User: The target is 4-oxalocrotonate tautomerase from the Terrabacteria group.

Target sequence: MSQFVVYGRRQVLAPLRAEFSVLLQDVAVAVLGLPPDKRFHRFVLMDAEDFPTPPHRSERYTIVEVMMFSGRTVATKKAFYAELFAGVEARLGIAPNDLEIHILETPRHDWGIRGKAGDDLALAYEIER

Starting nanobody, numbered sequentially like the target: QWQLVESGGGLVQAGGSLRLSCTASGFTFRASFMGWYRQTAGNEREWVAFILFLGGAKYADSVKGRFTISRDNAKNTVYLQMNSLKPEDTAVYYCAAKLLGYGSSRDYWGQGTPVTVSS

A model of the two together, with the target as the first chain:
């Protein structure tokens, strides 16, 4: 299970969010092995006053948080960062200096999904170690 | 208008090698995942290999260790190096680009290049 939240400036993200969501899904399916029919994305669009950023970042500064089950290998996570940085720059024009990616992993039992604890669910895919 | 053109197929003896190429135009190649599929008569198309934006590769179990996918973004070209070929590798090989992926059904496909591996 993975949940994605994207934070950034309204004026930058609003026109990009549909393509951002497609890109996140493409990379997550290919690299993290997520089911292609499941998309759990949220966009938090902020005005300048709500999103102060360091001077060395531009107005395109964007944060992607990924909440997921524990169990992916370090190599898989690093591949996810690298491919997402490349794709976001190529498709969306957000440079790597303006993108930060945070993975928050928790055990399956810390999730409640469709009326069950996460460790009581049968998964349709295998999580690589 | 996009285009994918495969080349490099042909007849080869078992144990031999071939290198397939696929040249892309009409879309942003470096922003696409690329793949190779193959199809024998009367069967569904089978995934062979897949390559990510930066060259990370995945392979079907039947070809691991024998086939290598690579890409050259400057030439808009993806390659499939096929070594230690077996008669069961005989198929038409298709290049695919996966640019946008609601359900991954939005693939671009080439015309295919036939490969025959004789015993």
């Amino acid at each position: 299970m993975s949940q994605f939240v994207v934070y950034g400036r309204r004026q930058v993200l609003a026109p990009l969010r549909a393509e951002f969501s497609v890109l996140l899904q493409d990379v997550a399916v290919a690299v993290l092995g997520l089911p292609p029919d499941k998309r759990f994305h949220r966009f938090v669009l902020m005005d300048a006053e709500d999103f102060p950023t360091p001077p060395h970042r531009s107005e395109r500064y964007t944060i992607v948080e990924v909440m997921m089950f524990s169990g992916r290998t370090v190599a898989t996570k690093k591949a996810f960062y690298a491919e997402l940085f490349a794709g976001v720059e190529a498709r969306l024009g957000i440079a790597p200096n303006d993108l930060e990616i945070h993975i928050l992993e928790t055990p399956r039992h810390d999730w409640g999904i469709r009326g069950k604890a996460g460790d009581d669910l049968a998964l349709a895919y295998e999580i690589e170690r | 208008q996009w285009q994918l053109v495969e080349s490099g197929g042909g007849l080869v003896q078992a144990g031999g090698s071939l290198r397939l190429s696929c040249t892309a135009s009409g879309f942003t190649f470096r922003a696409s995942f690329m793949g190779w599929y193959r199809q024998t008569a009367g069967n569904e198309r089978e995934w062979v290999a897949f390559i990510l934006f930066l060259g990370g590769a995945k392979y079907a179990d039947s070809v691991k260790g024998r086939f290598t996918i690579s890409r050259d973004n400057a030439k808009n070209t993806v390659y499939l190096q096929m070594n230690s070929l077996k008669p069961e590798d005989t198929a038409v090989y298709y290049c695919a680009a996966k640019l946008l992926g609601y359900g991954s059904s939005r693939d671009y496909w080439g015309q295919g290049t036939p490969v025959t591996v004789s015993s």

Advisor: All structures and binding effects here are computed estimates, untested by experiment.

User: What does A31V do to the binder?

Advisor: Ala31 rests against target Ala90 and hydrogen-bonds through its backbone to target Arg91. The swap is predicted to diminish binding. No reliable pose emerges, so crowding by the branched valine is only a guess.

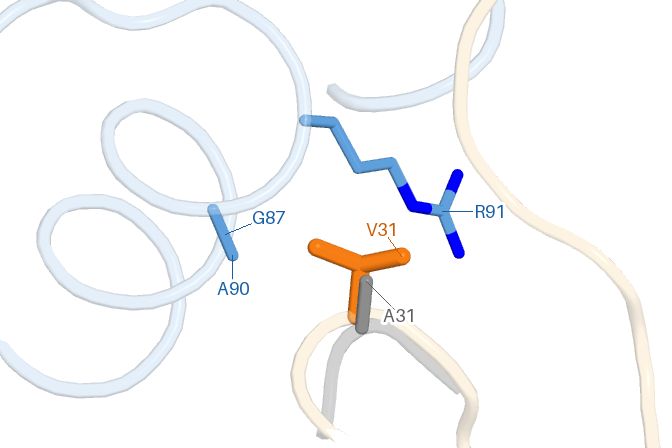
A31V overlaid on the earlier pose, with the old side chain gray, the new orange, and target Gly87, Ala90 and Arg91 blue. Throughout, dashed lines are the polar contacts of just the one model drawn; the text counts only contacts that most of the models share.

User: What about L52I, F53G and L99D together?

Advisor: Leu52 touches target Glu83, Phe53 contacts target Leu23, Glu83, Gly87 and Arg91, and Leu99's backbone bonds to that arginine. This variant comes out behind in the prediction. Its placement is uncertain; losing the aromatic ring may matter, but no swap is isolated.

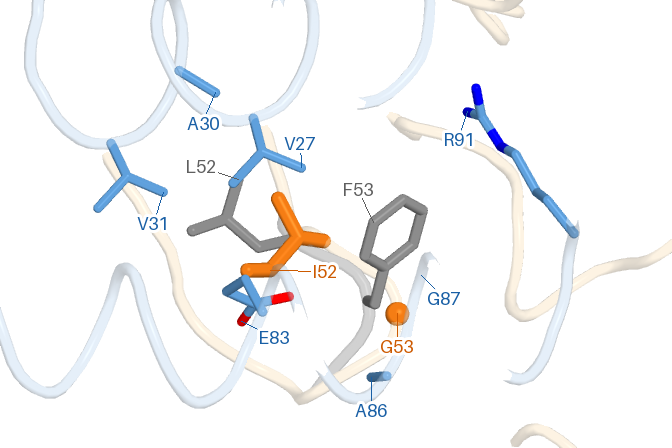
F53G and L52I overlaid on the earlier pose, near target Glu83, Gly87 and Arg91.

User: And L54A?

Advisor: Leu54, in CDR2, lies against target Ala82, Glu83 and Ala86. The variant is predicted to bind far more tightly and becomes the running best. Alanine gives up the Ala86 contact, while the backbones of binder Gly55 and Gly56 gain hydrogen bonds to target Glu83. A shorter side chain probably lets the loop settle against the helix, outweighing a lost bond between binder Gly101 and target Asp26.

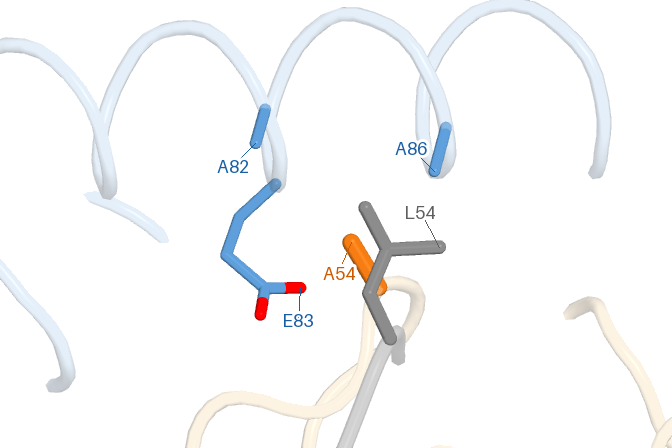
L54A beside target Ala82, Glu83 and Ala86.

User: How do L52I and G56T fare?

Advisor: Leu52 now touches target Ala30 and Glu83, and Gly56's backbone bonds to the latter. The pair is expected to enhance affinity, and both carry forward. Isoleucine keeps the same partners, while threonine adds packing and a side-chain hydrogen bond to Glu83. That hydroxyl plausibly helps, though the swaps cannot be separated.

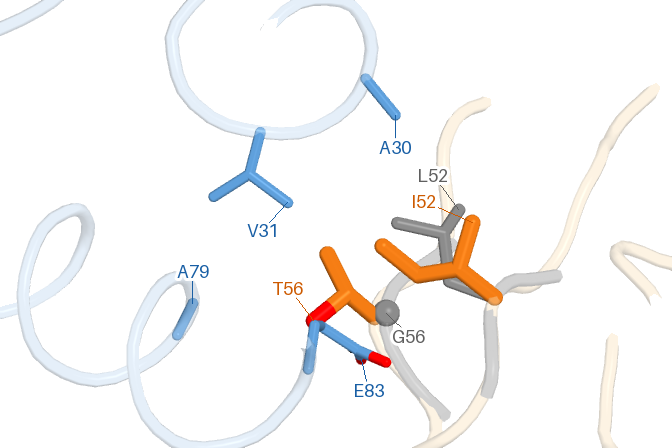
L52I and G56T with target Ala30, Val31 and Glu83.

User: What happens with R30M, F50Y and F53Y?

Advisor: Arg30 touches target Ala90, Phe50 touches target Ala30, and Phe53 sits among target Leu23, Val27, Ala86, Gly87 and Arg91. The result is expected to be a weaker binder. Met30 only grazes its partner, Tyr50 keeps its contact, and Tyr53 loses Leu23 and Arg91. Binder Ala31 also loses its hydrogen bond. A hydroxyl may suit the largely nonpolar patch around position 53 poorly.

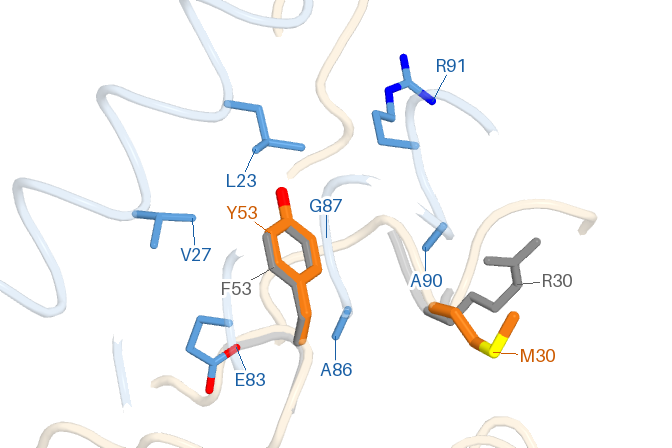
F53Y and R30M with target Leu23, Val27, Ala90 and Arg91.

User: K58R with Y102M?

Advisor: Lys58 brushes target Ala30, and Tyr102 has no lasting contact. Predicted binding is about the same, so neither is kept. Arg58 bonds to Ala30's backbone, and Met102's backbone to target Asp26. Repulsion between Arg58 and nearby target Arg129 may offset those gains.

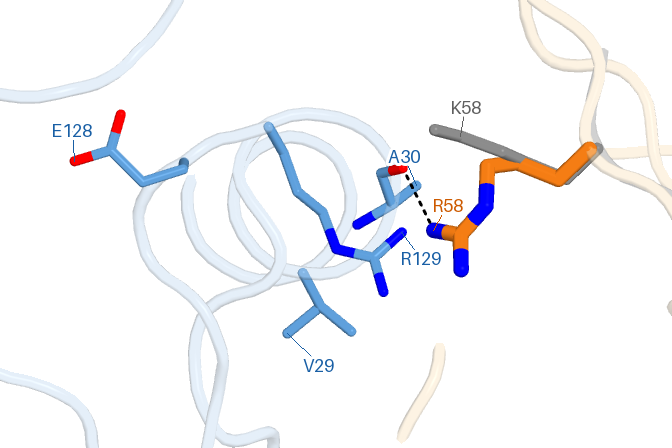
K58R near target Ala30 and Arg129.

User: What does G101L do?

Advisor: Gly101, in CDR3, makes no stable contact at this stage. The swap is predicted to boost binding and joins the running best. Leucine lies against target Asp26 and Ala30 and bonds to Asp26 through its backbone. It probably covers unused surface while steadying a flexible loop.

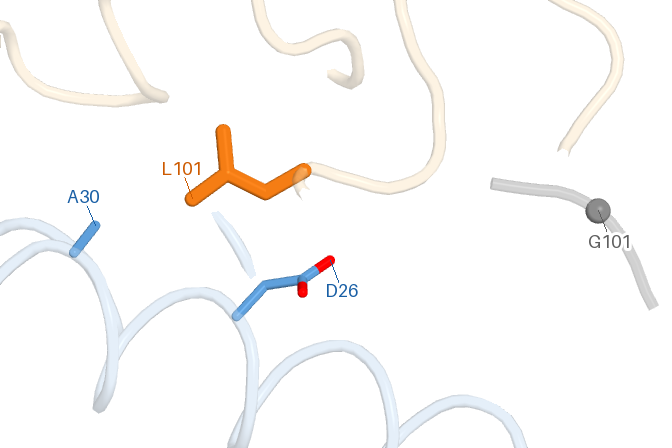
G101L by target Asp26 and Ala30, with the old binder overlaid on the new pose.

User: How about F53Y, L100P and Y102I?

Advisor: Phe53 occupies the same patch, Leu100 skims target Val22 and Asp26, and Tyr102 now touches target Val29 and Pro36. This variant is predicted to bind more weakly. Tyr53 bonds to target Arg91 but again loses target Leu23, Pro100 meets Arg91, and Ile102 disengages. Binder Ala31 and Leu99 both lose their backbone bonds to Arg91, which may cost more than the new contacts repay.

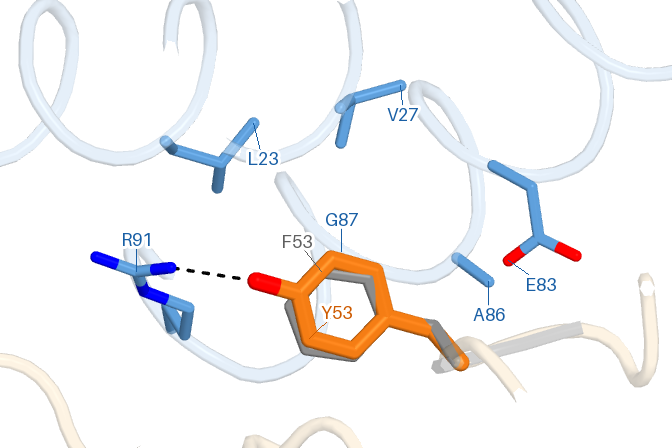
F53Y among target Leu23, Val27 and Arg91.

User: And T56R?

Advisor: Thr56 touches target Val31 and bonds to target Glu83 through both backbone and side chain. Arginine is expected to reduce affinity. It reaches target Ala79 but loses Val31 and the side-chain bond. A short, well-placed hydroxyl seems to serve the glutamate better than an opposite charge.

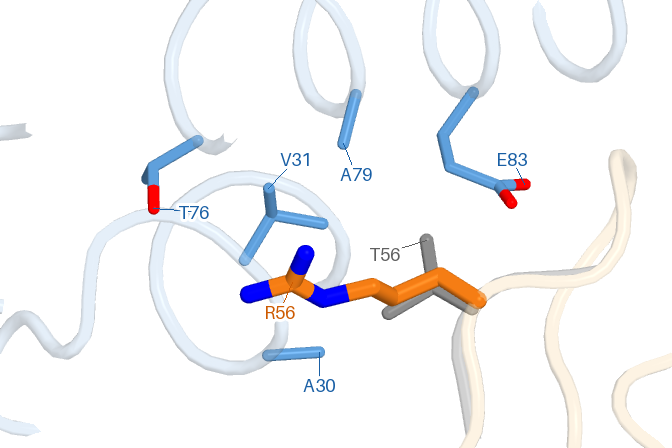
T56R with target Val31, Ala79 and Glu83.

User: What about F33K?

Advisor: Phe33 leans on target Asp26. The variant comes out far behind in the prediction. Lysine forms no salt bridge there and merely grazes target Arg91, while binder Lys58 and Leu99 lose hydrogen bonds. The ring probably supports the surrounding loops, and a positive charge near Arg91 may be unwelcome.

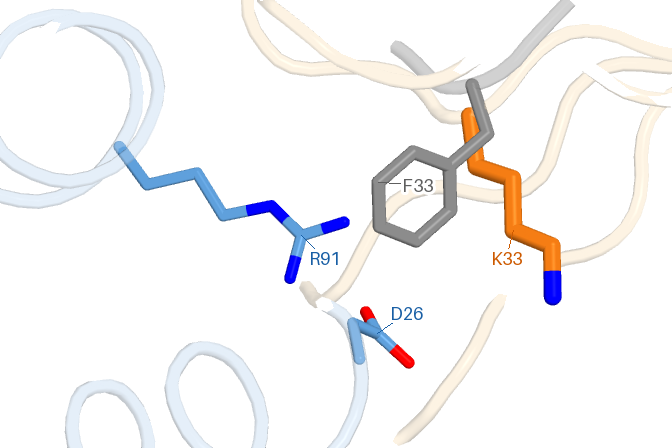
F33K with target Asp26 and Arg91.

User: How does R30W compare?

Advisor: Arg30 contacts target Ala90. Tryptophan is predicted to diminish binding. It keeps that contact and adds target Glu89, so the contacts leave the decline unexplained.

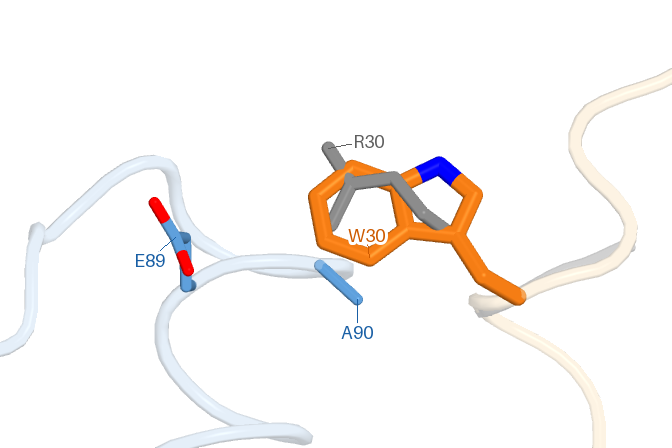
R30W beside target Glu89 and Ala90.

User: And F50Y alone?

Advisor: Phe50 rests on target Ala30. Expected affinity is essentially unchanged, and the running best stands. Tyrosine makes the same contact, suggesting that its earlier companions, R30M and F53Y, are likelier sources of that variant's setback.

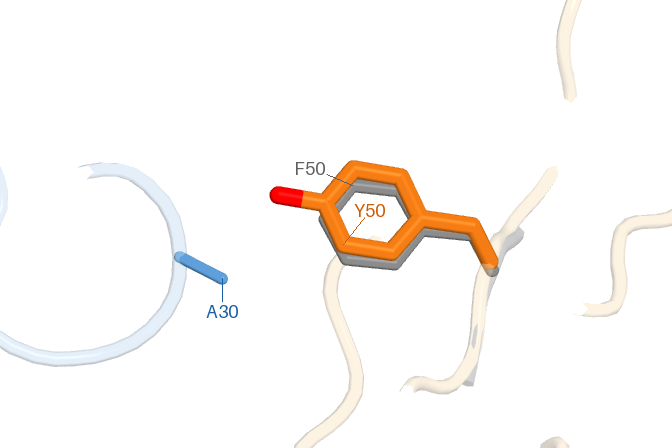
F50Y beside target Ala30.

User: What do I52P, K98D and L101M do?

Advisor: Ile52 touches target Glu83, Lys98 just reaches target Arg91, and Leu101 engages target Asp26 and Ala30. Together the swaps are expected to reduce affinity. Pro52 keeps its contact and Asp98 forms a salt bridge with Arg91, but Met101 has no steady partner. That loss, or proline straining CDR2, may outweigh the bridge.

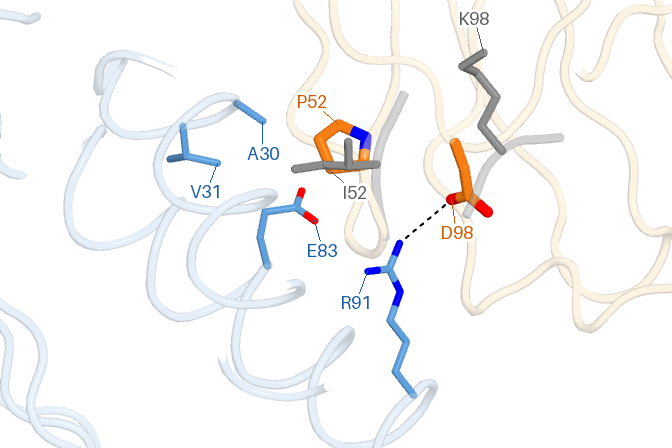
I52P and K98D with target Glu83 and Arg91.

User: How about I52L, A54V and K58V?

Advisor: Ile52 touches target Glu83, Ala54 touches target Ala82 and Glu83, and Lys58 bonds to target Ala30's backbone. This variant is expected to be a stronger binder, and all three swaps carry forward. Leu52 adds target Val27 and Ala30, Val54 keeps alanine's partners, and Val58 rests on Ala30. Binder Tyr102 gains a backbone bond to target Asp26, though binder Phe50 and Phe53 shed some packing. A better overall nonpolar fit is plausible.

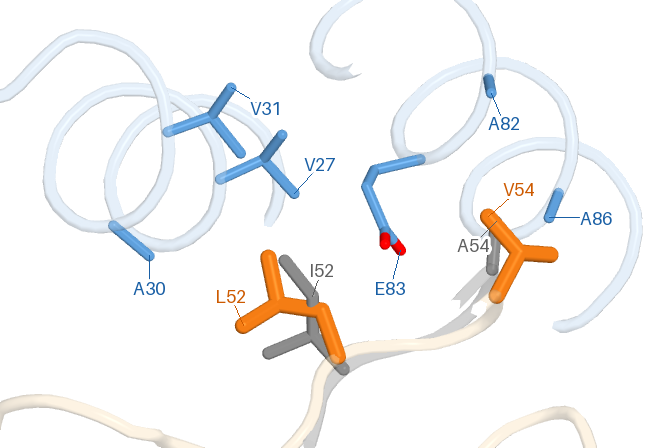
A54V and I52L with target Val27, Ala30, Ala82 and Glu83.

User: What does A31L do?

Advisor: Ala31 still touches target Ala90 and bonds to target Arg91. With leucine, the design is predicted to bind more weakly. Both interactions survive, but binder Arg30 loses Ala90. Given the valine result, extra bulk here probably disturbs the fit.

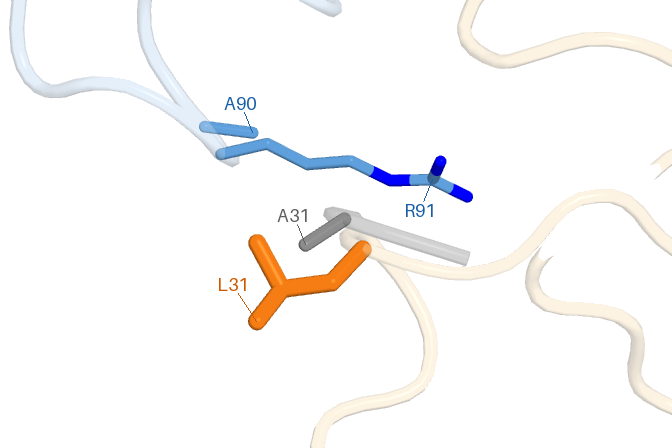
A31L beside target Ala90 and Arg91.

User: And A31D with L52M?

Advisor: Ala31 has those same partners, and Leu52 contacts target Val27, Ala30 and Glu83. The pair is predicted to diminish binding greatly. Both positions keep their contacts and Met52 adds target Val31, but binder Arg30, Phe33 and Thr56 lose packing. Aspartate's size and charge, or methionine displacing a neighbor, could be responsible.

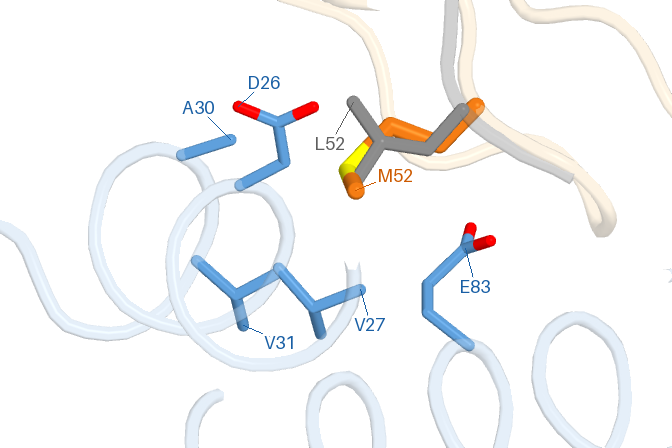
L52M among target Val27, Ala30, Val31 and Glu83.

User: What about S32E and G55H?

Advisor: Ser32 lightly contacts target Arg91, and Gly55's backbone bonds to target Glu83. The variant comes out about level in the prediction and is not kept. Glu32 forms no salt bridge, while His55 keeps the bond and adds target Ala79. Contacts lost at binder Val54, Val58 and Tyr102 may cancel that gain.

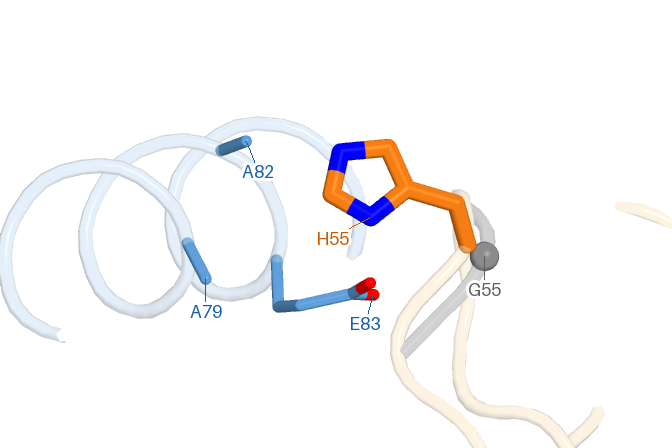
G55H with target Ala79, Ala82 and Glu83.

User: Which design is best overall?

Advisor: The one carrying L54V, G56T, K58V and G101L, which is predicted to bind far more tightly than the start.

Its sequence: QWQLVESGGGLVQAGGSLRLSCTASGFTFRASFMGWYRQTAGNEREWVAFILFVGTAVYADSVKGRFTISRDNAKNTVYLQMNSLKPEDTAVYYCAAKLLLYGSSRDYWGQGTPVTVSS

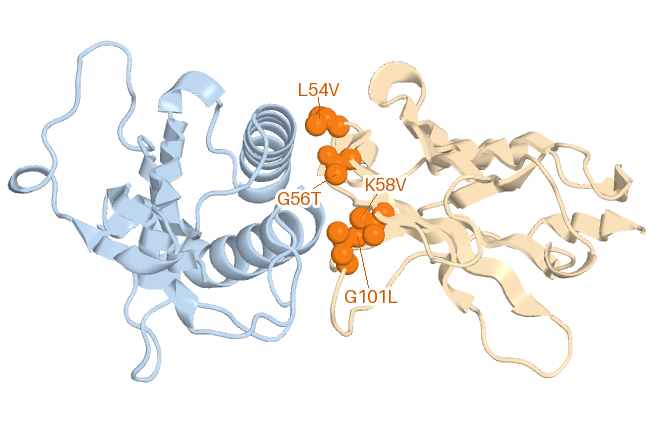
The final complex, with the target pale blue, the binder pale orange and side chains that differ from the start as orange spheres.

User: What does this target want from a binder?

Advisor: The predictions favor nonpolar packing along its helices, anchored by hydrogen bonds from the binder's backbone: positions 53 to 56 to target Glu83, 31 and 99 to target Arg91, and 101 and 102 to target Asp26.

On the binder, they favor small alanine at 31, phenylalanine at 33, something shorter than leucine at 54, threonine at 56 and leucine at 101. Support for Leu52, Phe53 and Val58 comes only from combined swaps. They disfavor bulk at 31, lysine at 33, tryptophan at 30 and arginine at 56. Although the target's anchors are charged, close fit appears to matter more than adding opposite charges.